# Minibinder variants against a PilZ domain-containing protein

The target is a PilZ domain-containing protein from Alphaproteobacteria.

Target sequence: MDTTPNRRGGRKPITGTGVIKLGLFKRMSCEIRDVSPGGARIVTPEGTDLPERFVMRMPHFKTARTCIRRWQSGSETGVEFENAVPVED

Starting binder sequence: SSEEELRDFDFVLRFQANPKSATEADFKRAARVFYKDSIKKYGAKSYKEFGEIIRNKLSDSDRRDFIKLMDGREDEFFKVVDELAAEQAAQ

A model of the two together, with the target as the first chain:
Amino acid sequence: MDTTPNRRGGRKPITGTGVIKLGLFKRMSCEIRDVSPGGARIVTPEGTDLPERFVMRMPHFKTARTCIRRWQSGSETGVEFENAVPVED
Amino acid sequence: SSEEELRDFDFVLRFQANPKSATEADFKRAARVFYKDSIKKYGAKSYKEFGEIIRNKLSDSDRRDFIKLMDGREDEFFKVVDELAAEQAAQ
Repeated sequence: MDTTPNRRGGRKPITGTGVIKLGLFKRMSCEIRDVSPGGARIVTPEGTDLPERFVMRMPHFKTARTCIRRWQSGSETGVEFENAVPVED
Repeated sequence: SSEEELRDFDFVLRFQANPKSATEADFKRAARVFYKDSIKKYGAKSYKEFGEIIRNKLSDSDRRDFIKLMDGREDEFFKVVDELAAEQAAQ
């Protein structure tokens, strides 16, 4: 996760809505502020108790992804996606 | 596997989005997914035990979430869990 400079006079726009598995029967929506092949920056209600590892559905990918919480600051959370094993020829 | 977990999550999202159109097969698939999760959270060792847990032993928050997810079709879910329990006991 990099610190995005304010190059055009505003914050980065929200890039979509994610859905997080939070319990046996509970799903929670979140805002996706930034996404890359390896991770995302998301916004949840402040005080949300995200587990270290959780499943999230994002419109940017065909299937849900396993996310590893790497940092949390206020209502923002930085996650890495659990990557596939590197492919060899 | 993590791929199975991701497919199960996607299924549950579709199940939740269309509760009135869910078939018996959909309820059985949901029951299998939630049973696997109950092993981790509640230590369920069988579908019979899972059926007892969802009726009598859910935490308050899991109970509220379950009722919301089932959207009035709880008895159909209990029925398919009992069927899976009977099938498991016969093996």

All structures and binding effects described here, however plausible, are computed predictions and have not been measured.

## F to D at position 9, D to N at position 10

Swapping D9 and N10 into helix 1 is predicted to give a stronger binder than the starting design. Binder F9 lay against a partly basic target surface including V19, K21, R27, V55 and R57. D9 still touches V19 and forms salt bridges with R27 and R57, while N10 gives up the bridge D10 made to R57. The binder repositions, bringing its E5 to target R57 and its L13 to target M28. Charge pairing probably helps, although the edits are not tested separately. This variant becomes the template, the design on which further edits are made.

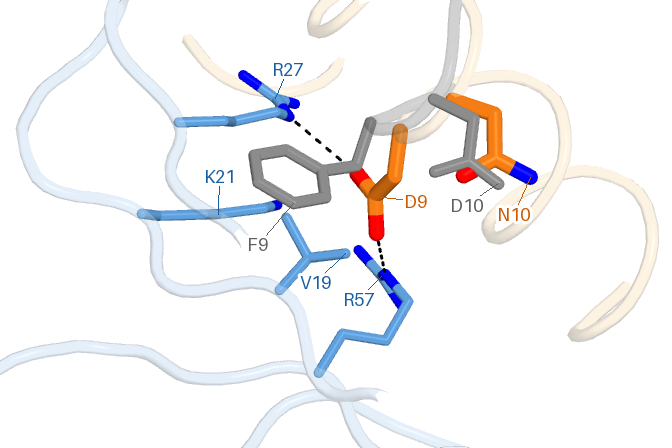
F to D at position 9 and D to N at position 10, with the old binder overlaid on the new pose: old side chains gray, new ones orange, and target V19, K21, R27 and R57 blue. These views use one predicted model apiece and draw its polar contacts as dashes; the discussion ignores those that don't recur across predictions.

## F to N at position 34

Relative to the template, N34 in helix 2 makes an equivalent binder in the prediction. Like the phenylalanine before it, the asparagine rests against target F25, suggesting that this contact does not require an aromatic ring. The template keeps F34.

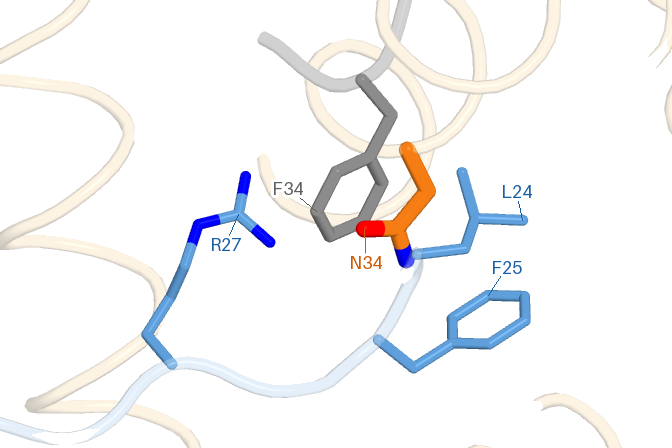
F to N at position 34, with target L24, F25 and R27.

## Q to Y at position 16, D to I at position 37

In the variant with Y16 and I37, the binder's modelled hold on the target is weaker. Q16, in helix 1, hydrogen-bonded to the backbone of target R27, whereas tyrosine only grazes target F25 and K26. In helix 2, I37 trades salt bridges with target K21 and R27 for nonpolar contact with L24. Either polar loss could be responsible, and neither edit is kept.

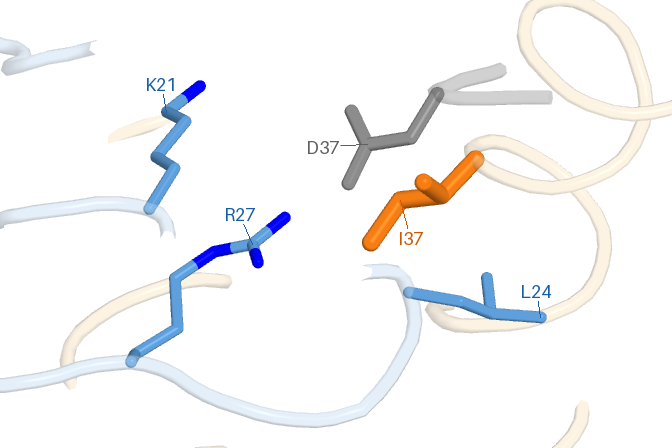
D to I at position 37, with target K21, L24 and R27.

## D to E at position 37

In the calculations, E37 appears to boost binding. Glutamate bridges to target K21 and R27 as aspartate did. Nearby, binder F34 gains contact with target L24, while binder D62 stops packing against it. The extra methylene may let the carboxylate reach its basic partners with less strain. E37 joins the template.

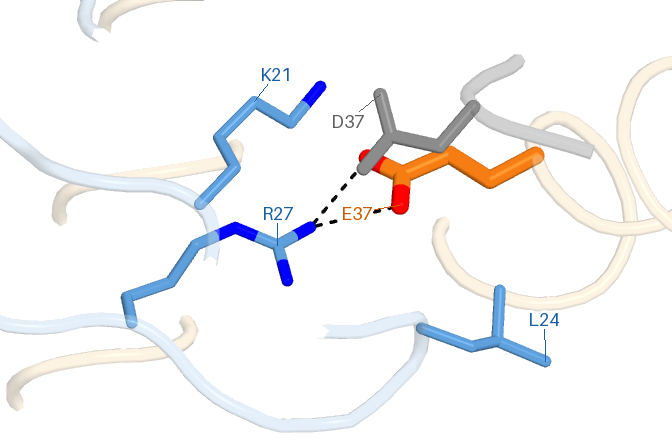
D to E at position 37, with target K21, L24 and R27.

## D to F at position 9, L to A at position 69

If F9 and A69 are introduced, binding is expected to be far poorer. The ring covers more of the target but cannot pair with the charges of R27 and R57, and binder E5 also loses its bridge to R57. In helix 4, alanine scarcely reaches target F25, which leucine lay against. Both edits may contribute, and the template is unchanged.

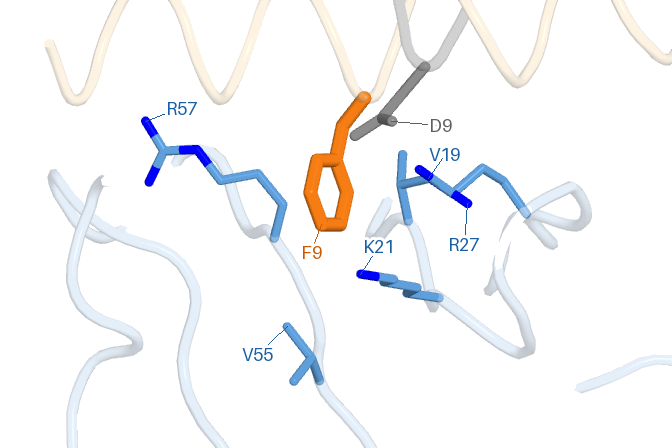
D to F at position 9, with target V19, K21, R27, V55 and R57.

## K to R at position 28

Carrying R28, the binder is predicted to bind about as before. Neither basic side chain makes lasting contact with the target from this helix 2 position, which fits the neutral result. K28 stays.

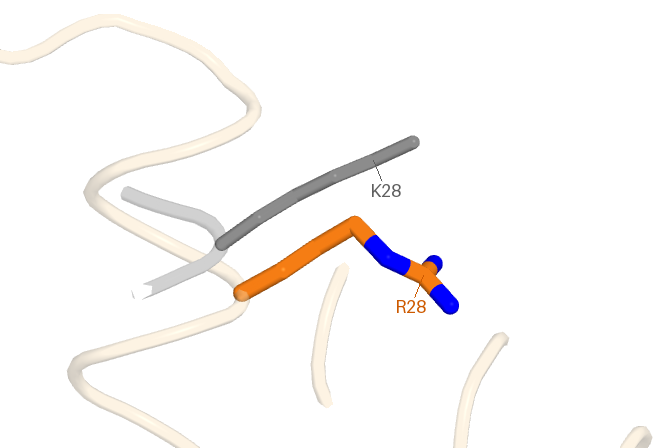
K to R at position 28, with no target residue near enough to draw.

## S to W at position 2, F to Y at position 34, E to Q at position 37

Swapping in W2, Y34 and Q37 is expected to leave a weaker binder. Tryptophan adds packing against target P59 and K62, while Y34 keeps target F25 but loses L24. Q37 replaces the salt bridges to target K21 and R27 with a hydrogen bond to R27. The missing charge is a plausible cause, though it is not isolated. None of the edits is retained.

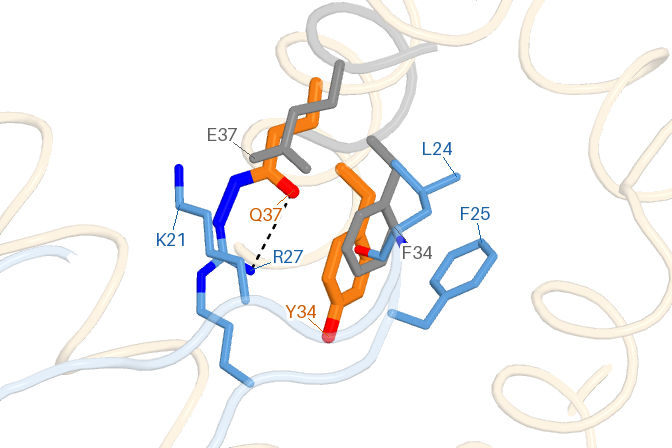
F to Y at position 34 and E to Q at position 37, with target K21, L24, F25 and R27.

## D to F at position 9, N to E at position 10, E to D at position 37

Relative to the template, F9, E10 and D37 make a far poorer predicted binder. The binder settles differently, with F9 spread over target residues including V19, V55 and M56, and E10 hydrogen-bonded to the backbone of target A64. However, binder positions 5 and 9 lose their salt bridges, and D37 pairs only with target K21. The added packing apparently cannot replace charge pairing with the arginines. The edits are dropped.

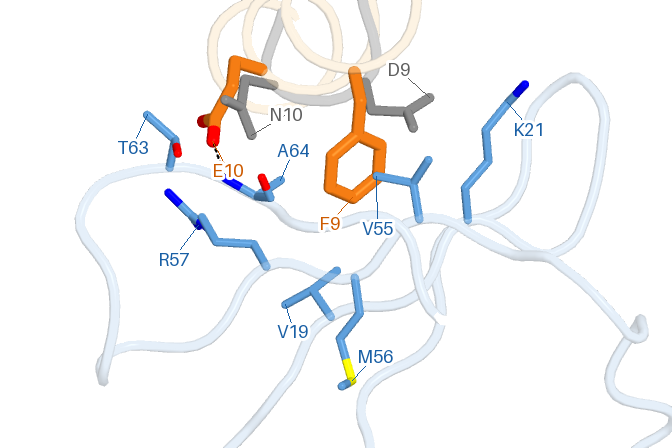
D to F at position 9 and N to E at position 10, with the old binder overlaid on the new pose, beside target residues including V19, V55, R57 and A64.

## L to F at position 6

In the F6 variant, the binder's computed hold is essentially unchanged. Leucine and phenylalanine both lean on target R57 from helix 1, and the larger ring finds no new partner. The template keeps L6.

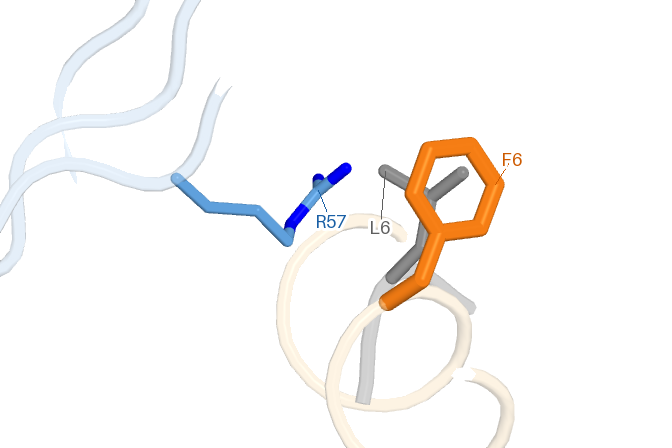
L to F at position 6, with target R57.

## D to I at position 62

As modelled, I62 appears to compromise binding. Isoleucine maintains this helix 4 position's contact with target F25 but cannot reproduce the hydrogen bond from aspartate to the backbone of target L24. The binder shifts, its D9 reaching target K21 and its I54 meeting F25, yet these gains seem not to offset the lost polar anchor. D62 stays.

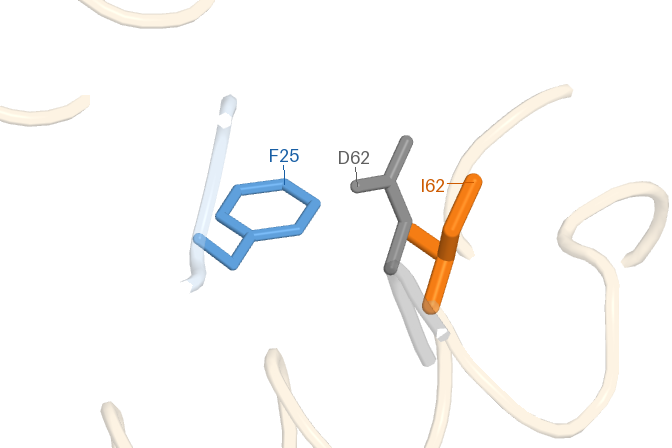
D to I at position 62, with the old binder overlaid on the new pose, beside target F25.

## L to T at position 13, K to Y at position 41

With T13 and Y41 in place, binding is predicted to be poorer. L13, in helix 1, sat against target V19, R27 and M28, a surface the shorter threonine only skims. Y41 loses the faint contact lysine had with target L24. Binder D62 also loses its hydrogen bond to L24, while binder S2 gains one to target K62. Reduced packing at position 13 may be the main cost. Neither edit is kept.

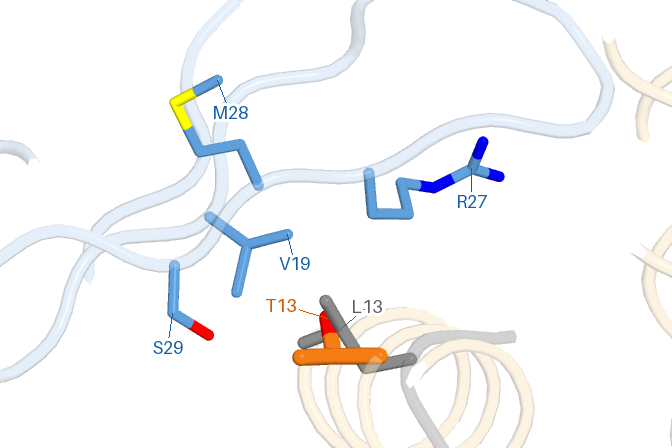
L to T at position 13, with target V19, R27, M28 and S29.

## I to V at position 54, L to P at position 69

Bearing V54 and P69, the binder is expected to bind less readily. Position 54, in helix 3, only brushes target F25 with either side chain. Proline removes the contact between binder L69 and F25 and may distort helix 4, which could explain why binder D62 loses its hydrogen bond to target L24. The template is unchanged.

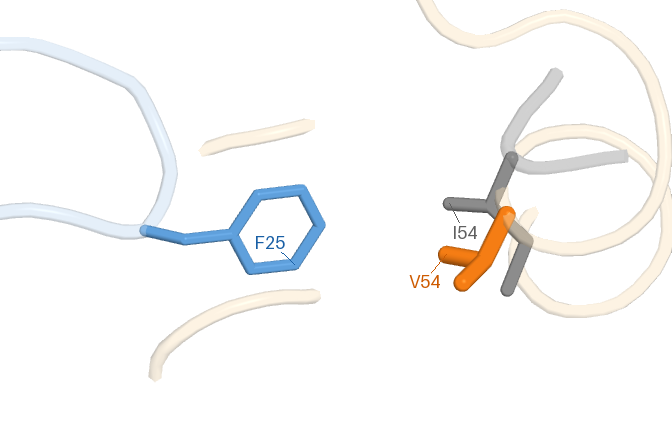
I to V at position 54, with target F25.

## E to K at position 3

Swapping in K3 leaves an equally good binder in the prediction. The charge reverses near the start of helix 1, but neither side chain engages the target consistently. This variant does not replace the template.

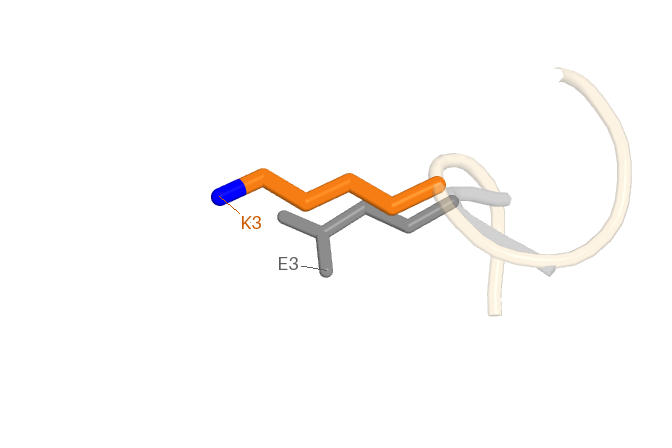
E to K at position 3, with no target residue near enough to draw.

## E to K at position 3, L to A at position 6, N to E at position 10

Relative to the template, K3, A6 and E10 together make a better predicted binder. Alanine gives up most of leucine's contact with target R57, K3 and E10 have no stable partner, and binder S2 gains a hydrogen bond to the backbone of target K62. These contacts do not clearly explain the gain. K3 was neutral alone, so a smaller residue at position 6 or an extra acid near the basic target surface may matter. All three edits enter the template.

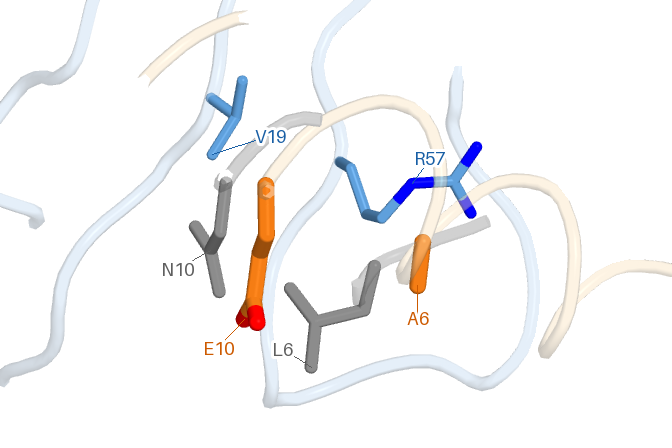
L to A at position 6 and N to E at position 10, with target V19 and R57.

## A to T at position 6, Q to F at position 16

In the variant with T6 and F16, the modelled hold on the target is far weaker. Threonine, like alanine, hardly meets target R57. F16 lies against target F25 and K26, abandoning the packing and backbone hydrogen bond that glutamine made with target R27. The earlier Y16 variant lost the same bond, which points to position 16, although neither variant isolates it. Both edits are discarded.

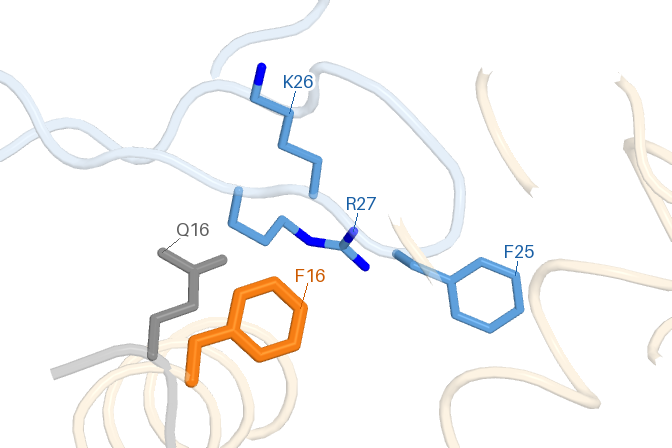
Q to F at position 16, with target F25, K26 and R27.

## F to M at position 15, S to K at position 61, F to L at position 78

By computation, the combination of M15, K61 and L78 appears neutral. Positions 15 and 78, in helices 1 and 5, make no persistent target contact before or after. K61, in helix 4, adds a hydrogen bond to the backbone of target L22, while binder L69 loses contact with target F25. These changes may cancel or simply be small, and the edits are not carried forward.

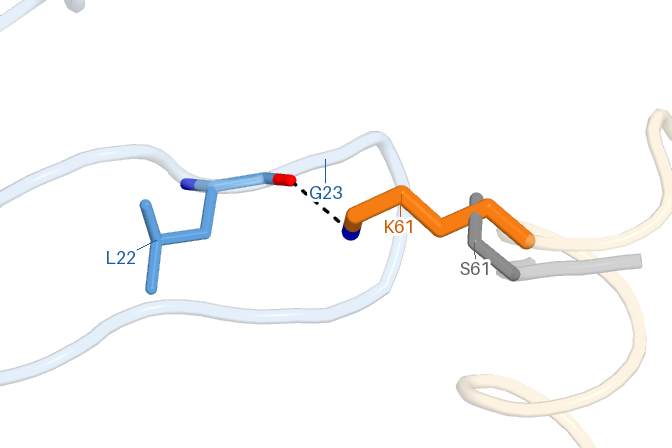
S to K at position 61, with target L22 and G23.

## The final design and what the predictions favor

The best-ranked design carries E to K at position 3, L to A at position 6, F to D at position 9, D to E at position 10 and D to E at position 37. It is predicted to bind far better than the start, and its interface is modelled with confidence.

Final binder sequence: SSKEEARDDEFVLRFQANPKSATEADFKRAARVFYKESIKKYGAKSYKEFGEIIRNKLSDSDRRDFIKLMDGREDEFFKVVDELAAEQAAQ

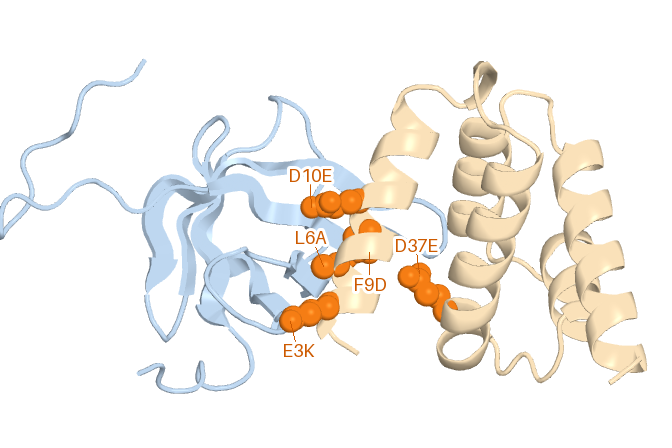
The whole final complex, with the target pale blue, the binder pale orange and side chains that differ from the start as orange spheres.

The predictions favor acids facing the target's basic strand residues: binder E5 at R57, D9 at R27 and R57, and E37 at K21 and R27, where glutamate ranks above aspartate. They also favor polar side chains that hydrogen-bond to the target backbone, notably binder Q16 at R27 and D62 at L24.

Nonpolar contact centers on two patches. Binder L13 covers target V19 and M28, while binder F34, Y42, L58, F66 and L69 surround the target's L24–F25 loop. Of these, position 34 tolerates asparagine, and positions 42, 58 and 66 are untested.

The predictions argue against aromatic rings at binder positions 9 and 16, uncharged residues at 37, isoleucine at 62, and replacing L13 or L69 with shorter side chains, though most of this evidence comes from combined edits. Overall, they favor preserving salt bridges and hydrogen bonds to the target backbone over exchanging them for hydrophobic bulk.